A nanobody series against the helix-turn-helix domain of a resolvase

The starting design is a nanobody (VHH) that sits against a helical face of its target, the helix-turn-helix domain of a resolvase from Eubacteriales. All structures, and all judgments of whether binding rises, falls or holds, are computed rather than measured.

Target: MAKGISAEAREDILVQAFLTCPNISEISKKTKIPRPTIYTVIHSDSFQRKYSEARNEAVTGAIAYLQGKLGECAAVLVNTATDTEVPAQIRVNAANAALSQCSQWTKNVDMIERLEAMEELMSRVEQEQKSQKRGK

Starting design: EVQLVESGGGVVQPGRSLRLSCAASGFTISNYDMHWVRQAPGKGLEWIGNIDSEGIIDYNPSLKSLVTISRDDSTNTLYLQMNSLRAEDTAIYYCARSDGPILSSGYWGKGTLVTVSS

The predicted pose of the binder on its target:
């Protein structure tokens, strides 16, 4: 597999391999890339940039997926809490989890809104200062 | 509390040998991929080599004949043996523990200075 491929292609193979497996020996075996070559590639600036971007994108994607499922998760808690066929202690646990998560997410949303409002205010101040400097 | 402490640096004459030590605490070094890296004055970091959790040792090809990495699991200590030292080997030598492919984001010691000079 590694034989006869470009250095860029080999780098991309290694980026993907390291996203799912931290073990150099397993990566070397699976990709057919010798260990010395793997170390040379992963220490390069190009690899480190690509890997960091891919890892950050994968984490961001996982967060977005979970955020898109929050309604379904909330429904599990609420349906459990309100189901009279479920034992009372389990219902109380689900209700407490739902109320706790609601409080935590409300605080997080409020903080994001405050930060966005501050950023908008700072942008308007910068535009106003720029207009005053440029204008007559 | 992960800590790495390098020692054994100093001034040494060209042609001599030197052994550096890295004492690890807060973790068992045989469970991790452990590295030696050096930085010459005004230069970037240069990877020397590593020993992984399986005991496999890999070296920078340009340094392979000049260095030997070993570890003593009973003292939780990593070693770097350097032979036939030259002025170009003057550098700060670091030991590091990596937890992924980005070595710079791992745990590093403060380094030990090796000066090769007459």

Numbering is sequential along each chain, with no antibody scheme. In the binder's CDR2 loop, Asp52 and Asp58 form salt bridges with target Arg35, Ile56 rests against that arginine, and Glu54 hydrogen-bonds to target Ser25. Target Tyr39 hydrogen-bonds to binder Asp33 (CDR1) and Asn50 (CDR2), while framework Trp47 lies against this tyrosine and target His43. From CDR3, Pro101 nestles among target Phe18, Ile42, Phe47 and Tyr51, and Ile102 meets target Gln48 and Tyr51. Each mutant is built from and compared with the working design, meaning the best so far.

Introducing p.Asp58Met into CDR2 greatly decreases the binder's predicted affinity. The aspartate lies against target Arg35 and Tyr39 and pairs with the arginine's charge, which neutral methionine cannot do. The mutant cannot be placed reliably on the target, so blaming the lost charge is an inference.

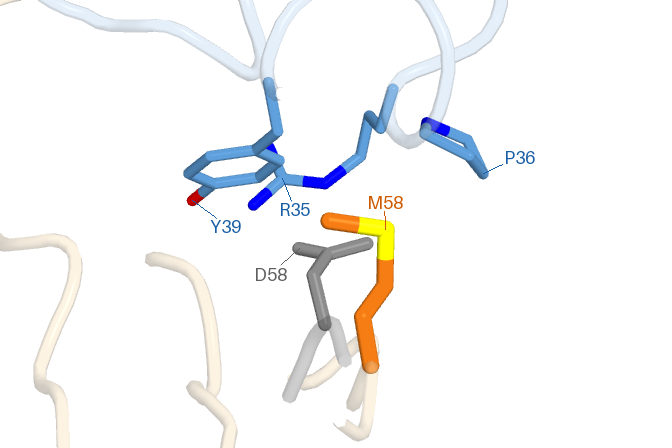
The p.Asp58Met substitution, with the old side chain in gray, the new one in orange, and target Arg35, Pro36 and Tyr39 in blue. Here and below, any dashes link polar atoms that lie close in one sampled model; some don't hold up in repeat predictions, and the text doesn't count them.

The model says p.Asn50Trp, in CDR2, weakens the interface severely. Asparagine both touches and hydrogen-bonds to target Tyr39. No dependable complex emerges with tryptophan, whose large ring system may not fit in the same space.

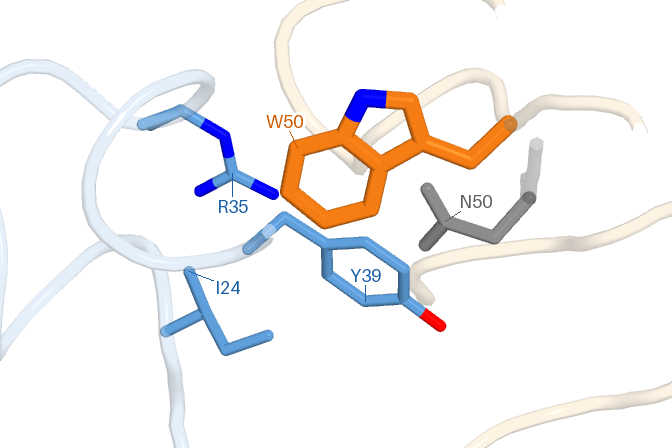
The p.Asn50Trp substitution with target Ile24, Arg35 and Tyr39.

For the binder in complex with the target, the CDR3 pair p.Leu103Pro/p.Gly106Ser is predicted to reduce affinity. Binder Leu103 only grazes target His43, Gly106 has no consistent partner, and the mutant's placement is uncertain, so contacts explain little. Adding proline or removing glycine could each alter the loop's shape.

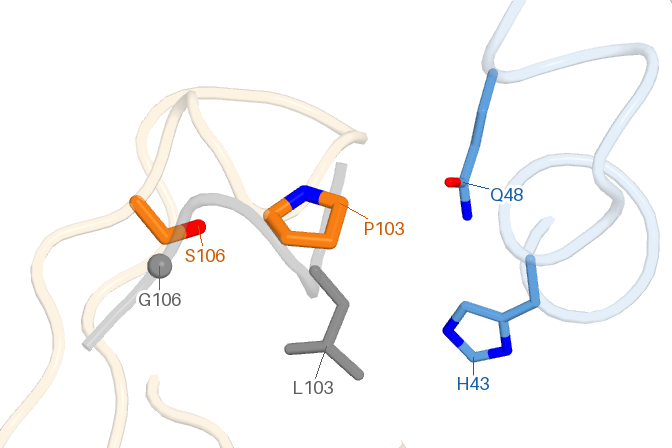
The p.Leu103Pro/p.Gly106Ser substitutions with target His43 and Gln48.

There is reason to expect that p.Asp58Tyr makes binding much weaker. A bulky neutral ring replaces the carboxylate that pairs with target Arg35, and no convincing bound arrangement results. Lost charge and crowding are both plausible causes.

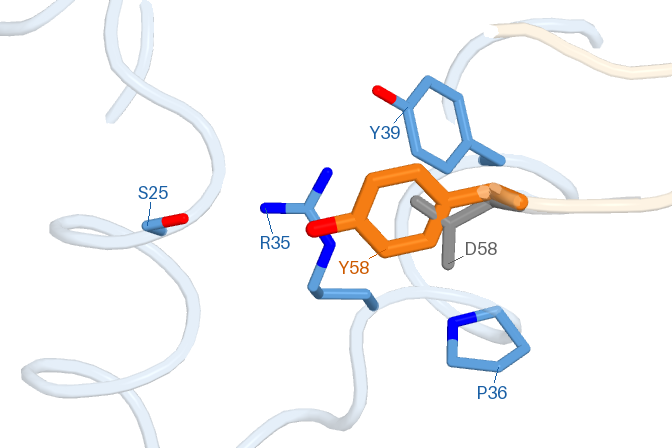
The p.Asp58Tyr mutant laid onto the earlier design's pose, with target Ser25, Arg35, Pro36 and Tyr39.

Introducing p.Ile102Leu/p.Ser105Glu into CDR3 increases predicted affinity. Leucine keeps isoleucine's contacts with target Gln48 and Tyr51, while glutamate forms a salt bridge with target Arg55 where serine had no regular partner. The new charge pair is an appealing explanation, but neither substitution is tested alone. Both are carried forward into the working design.

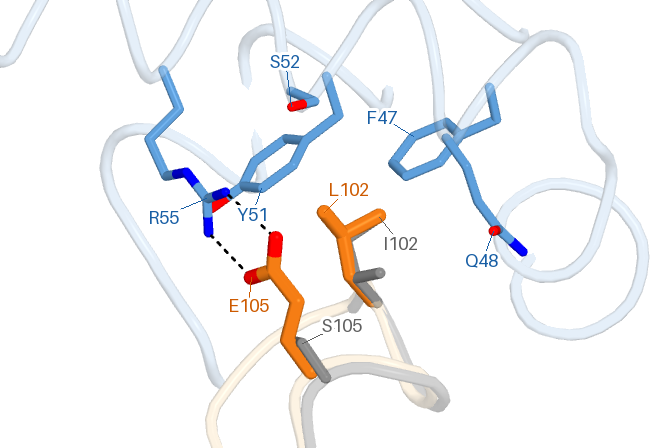
The p.Ile102Leu/p.Ser105Glu substitutions with target Phe47, Gln48, Tyr51, Ser52 and Arg55.

The model says p.Ile56Leu, in CDR2, leaves the interface about as strong as before. Either side chain rests against target Arg35, suggesting that this contact is indifferent to where the hydrocarbon branches. The working design keeps Ile56.

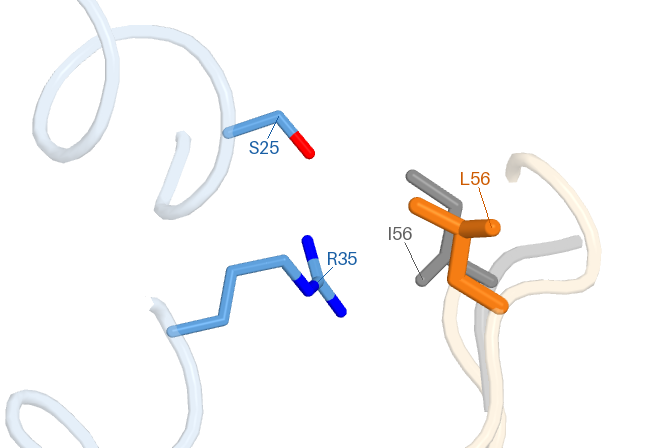
The p.Ile56Leu substitution with target Ser25 and Arg35.

In the modelled complex, the CDR2 pair p.Asp52Ser/p.Asp58Glu is a strongly affinity-reducing change. Binder Glu58 preserves the salt bridge to target Arg35 and the contact with Tyr39, and also reaches Pro36. Binder Ser52, however, merely brushes the arginine that aspartate paired with. That loss may matter, though its effect cannot be separated from that of lengthening residue 58.

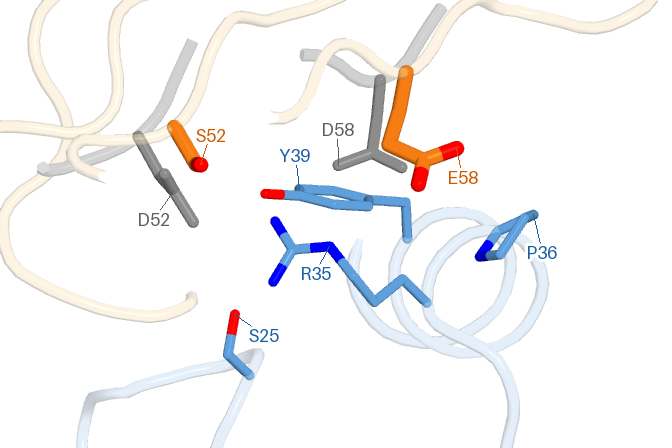
The p.Asp52Ser/p.Asp58Glu substitutions with target Ser25, Arg35, Pro36 and Tyr39.

We can expect p.Asp58Gln to make binding weaker. Glutamine lies against target Pro36 and Tyr39 but lets go of Arg35, which gains a salt bridge to binder Glu54. This partial compensation may be why the penalty is smaller than with methionine or tyrosine.

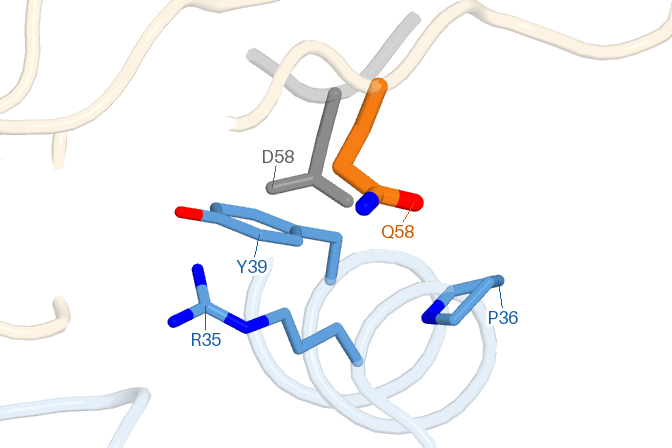
The p.Asp58Gln substitution with target Arg35, Pro36 and Tyr39.

Introducing p.Asp58Arg sharply decreases predicted affinity. It puts a positive charge where a negative one paired with target Arg35. Repulsion is a likely cause, although the model offers no trustworthy structure to inspect.

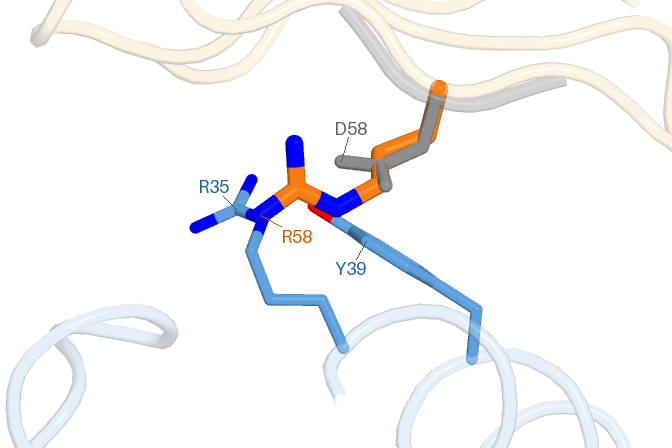
The p.Asp58Arg mutant laid onto the earlier design's pose, with target Arg35 and Tyr39.

According to the model, p.Asn50Met weakens the interface. Methionine still touches target Tyr39 but gives up the hydrogen bond, and a new one from binder Asp58 to that tyrosine apparently does not make up for it. Together with the tryptophan result, this suggests that position 50 suits a compact polar side chain.

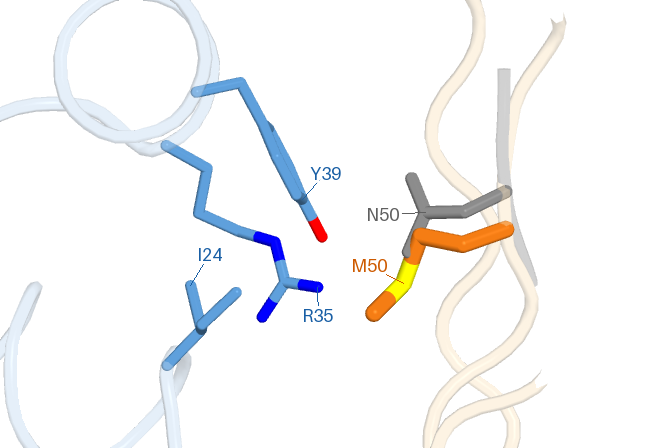
The p.Asn50Met substitution with target Ile24, Arg35 and Tyr39.

For the complex, p.Asp52Thr/p.Ser104Leu, spanning CDR2 and CDR3, is computed to reduce affinity greatly. Threonine cannot keep the salt bridge to target Arg35, while leucine replaces a serine that only skims target Gln48. The mutant has no clear binding mode. Suspicion again falls on losing binder Asp52, but again a second substitution clouds the reading.

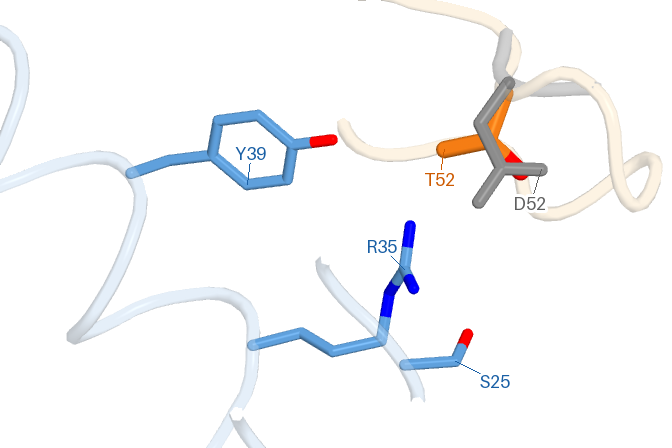
The p.Asp52Thr substitution laid onto the earlier design's pose, with target Ser25, Arg35 and Tyr39.

There is reason to expect that p.Pro101Met, in CDR3, makes binding far weaker. Proline sits in the largely aromatic patch of target Phe18, Ile42, Phe47 and Tyr51, whereas the mutant finds no reliable seat. Methionine is also hydrophobic, so proline's compact shape or its restraint of the backbone probably matters.

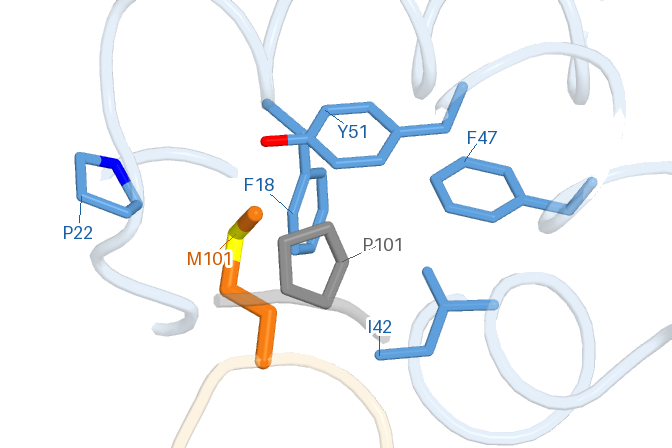
The p.Pro101Met substitution with target Phe18, Pro22, Ile42, Phe47 and Tyr51.

Putting p.Pro101Asp into the binder lowers its predicted affinity steeply. The new contacts cannot be read with confidence, but a carboxylate entering that same patch would have to shed water with little to repay the cost, and the proline ring is lost too.

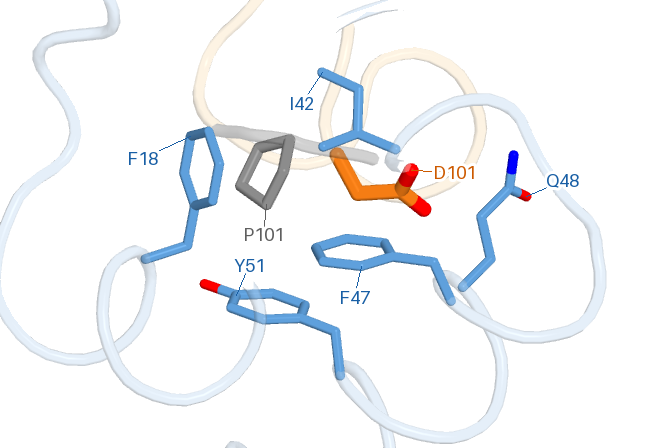
The p.Pro101Asp mutant laid onto the earlier design's pose, with target Phe18, Ile42, Phe47, Gln48 and Tyr51.

The model says p.Leu102Glu, in CDR3, weakens the interface greatly. Leucine, like isoleucine before it, leans on target Gln48 and Tyr51, while glutamate leaves the binder's position unresolved. This spot seems to prefer a nonpolar surface to a charge.

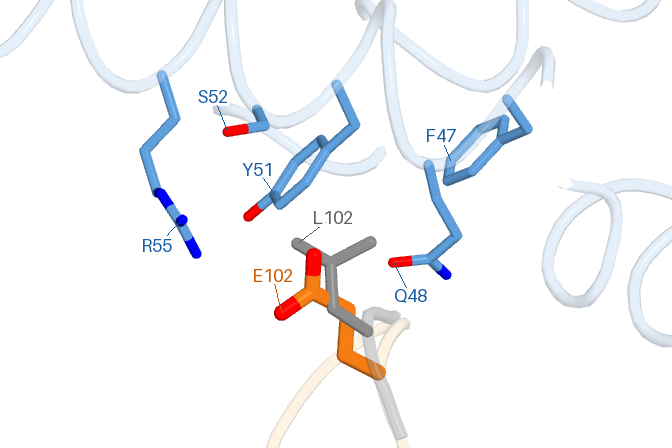
The p.Leu102Glu substitution with target Phe47, Gln48, Tyr51, Ser52 and Arg55.

For the binder with its target, p.Asn50Leu/p.Pro101Tyr is predicted to be a strongly affinity-reducing change. Leucine cannot supply the hydrogen bond to target Tyr39, and tyrosine is much larger than the proline in the aromatic patch. No credible complex is obtained, and either substitution could be responsible.

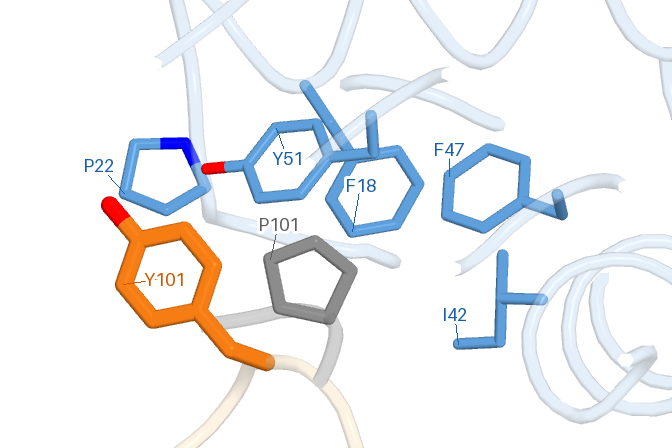
The p.Pro101Tyr substitution with target Phe18, Pro22, Ile42, Phe47 and Tyr51.

There is reason to expect that p.Ser98Phe, in CDR3, makes binding stronger. Serine has no lasting contact and phenylalanine only brushes target His43, so direct contact hardly explains the gain. Elsewhere, binder His35 now meets target Tyr39, binder Asp58 reaches target Pro36, and binder Pro101 gains a backbone hydrogen bond with target Gln48. In exchange, binder Glu54, Pro101 and Leu102 lose their respective links to target Ser25, Ile42 and Gln48. The ring may act by resettling the interface, and it joins the working design.

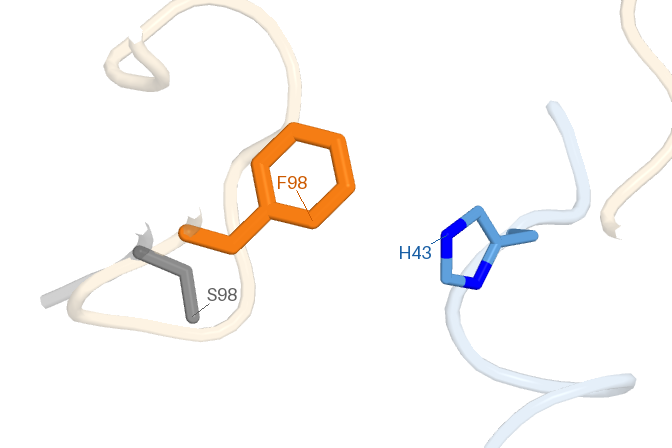
The p.Ser98Phe substitution with target His43.

The best design of the series is therefore p.Ser98Phe/p.Ile102Leu/p.Ser105Glu. It is predicted to bind far better than the starting design, with moderate confidence in the modelled interface.

Final design: EVQLVESGGGVVQPGRSLRLSCAASGFTISNYDMHWVRQAPGKGLEWIGNIDSEGIIDYNPSLKSLVTISRDDSTNTLYLQMNSLRAEDTAIYYCARFDGPLLSEGYWGKGTLVTVSS

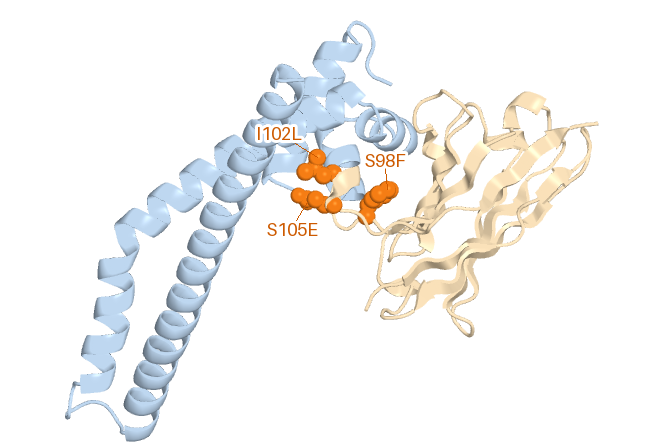
The whole final complex, with the target in pale blue, the binder in pale orange, and side chains that differ from the start as orange spheres.

The predictions favor a binder that meets target Arg35 with acidic side chains and target Tyr39 with compact hydrogen-bonding ones. On the binder, the case is firmest for Asp58 and Asn50; Asp52 looks valuable but is changed only alongside other residues. Isoleucine and leucine serve about equally at 56. Binder Asp33, His35, Trp47 and Pro61 complete this side of the interface, though none is varied.

In CDR3, the predictions favor proline at 101 against the target's aromatic patch, an aliphatic residue at 102 beside target Tyr51, and phenylalanine over serine at 98. With less certainty, because the evidence comes from paired substitutions, they favor glutamate at 105 facing target Arg55 and keeping Leu103, which ends up against target His43 and Gln48. They argue against neutral or positive residues at 58, large hydrophobic ones at 50, replacing the proline at 101, and negative charge at 101 or 102. Acidic groups appear to suit this target where an arginine awaits them, and nonpolar ones where its aromatic rings cluster.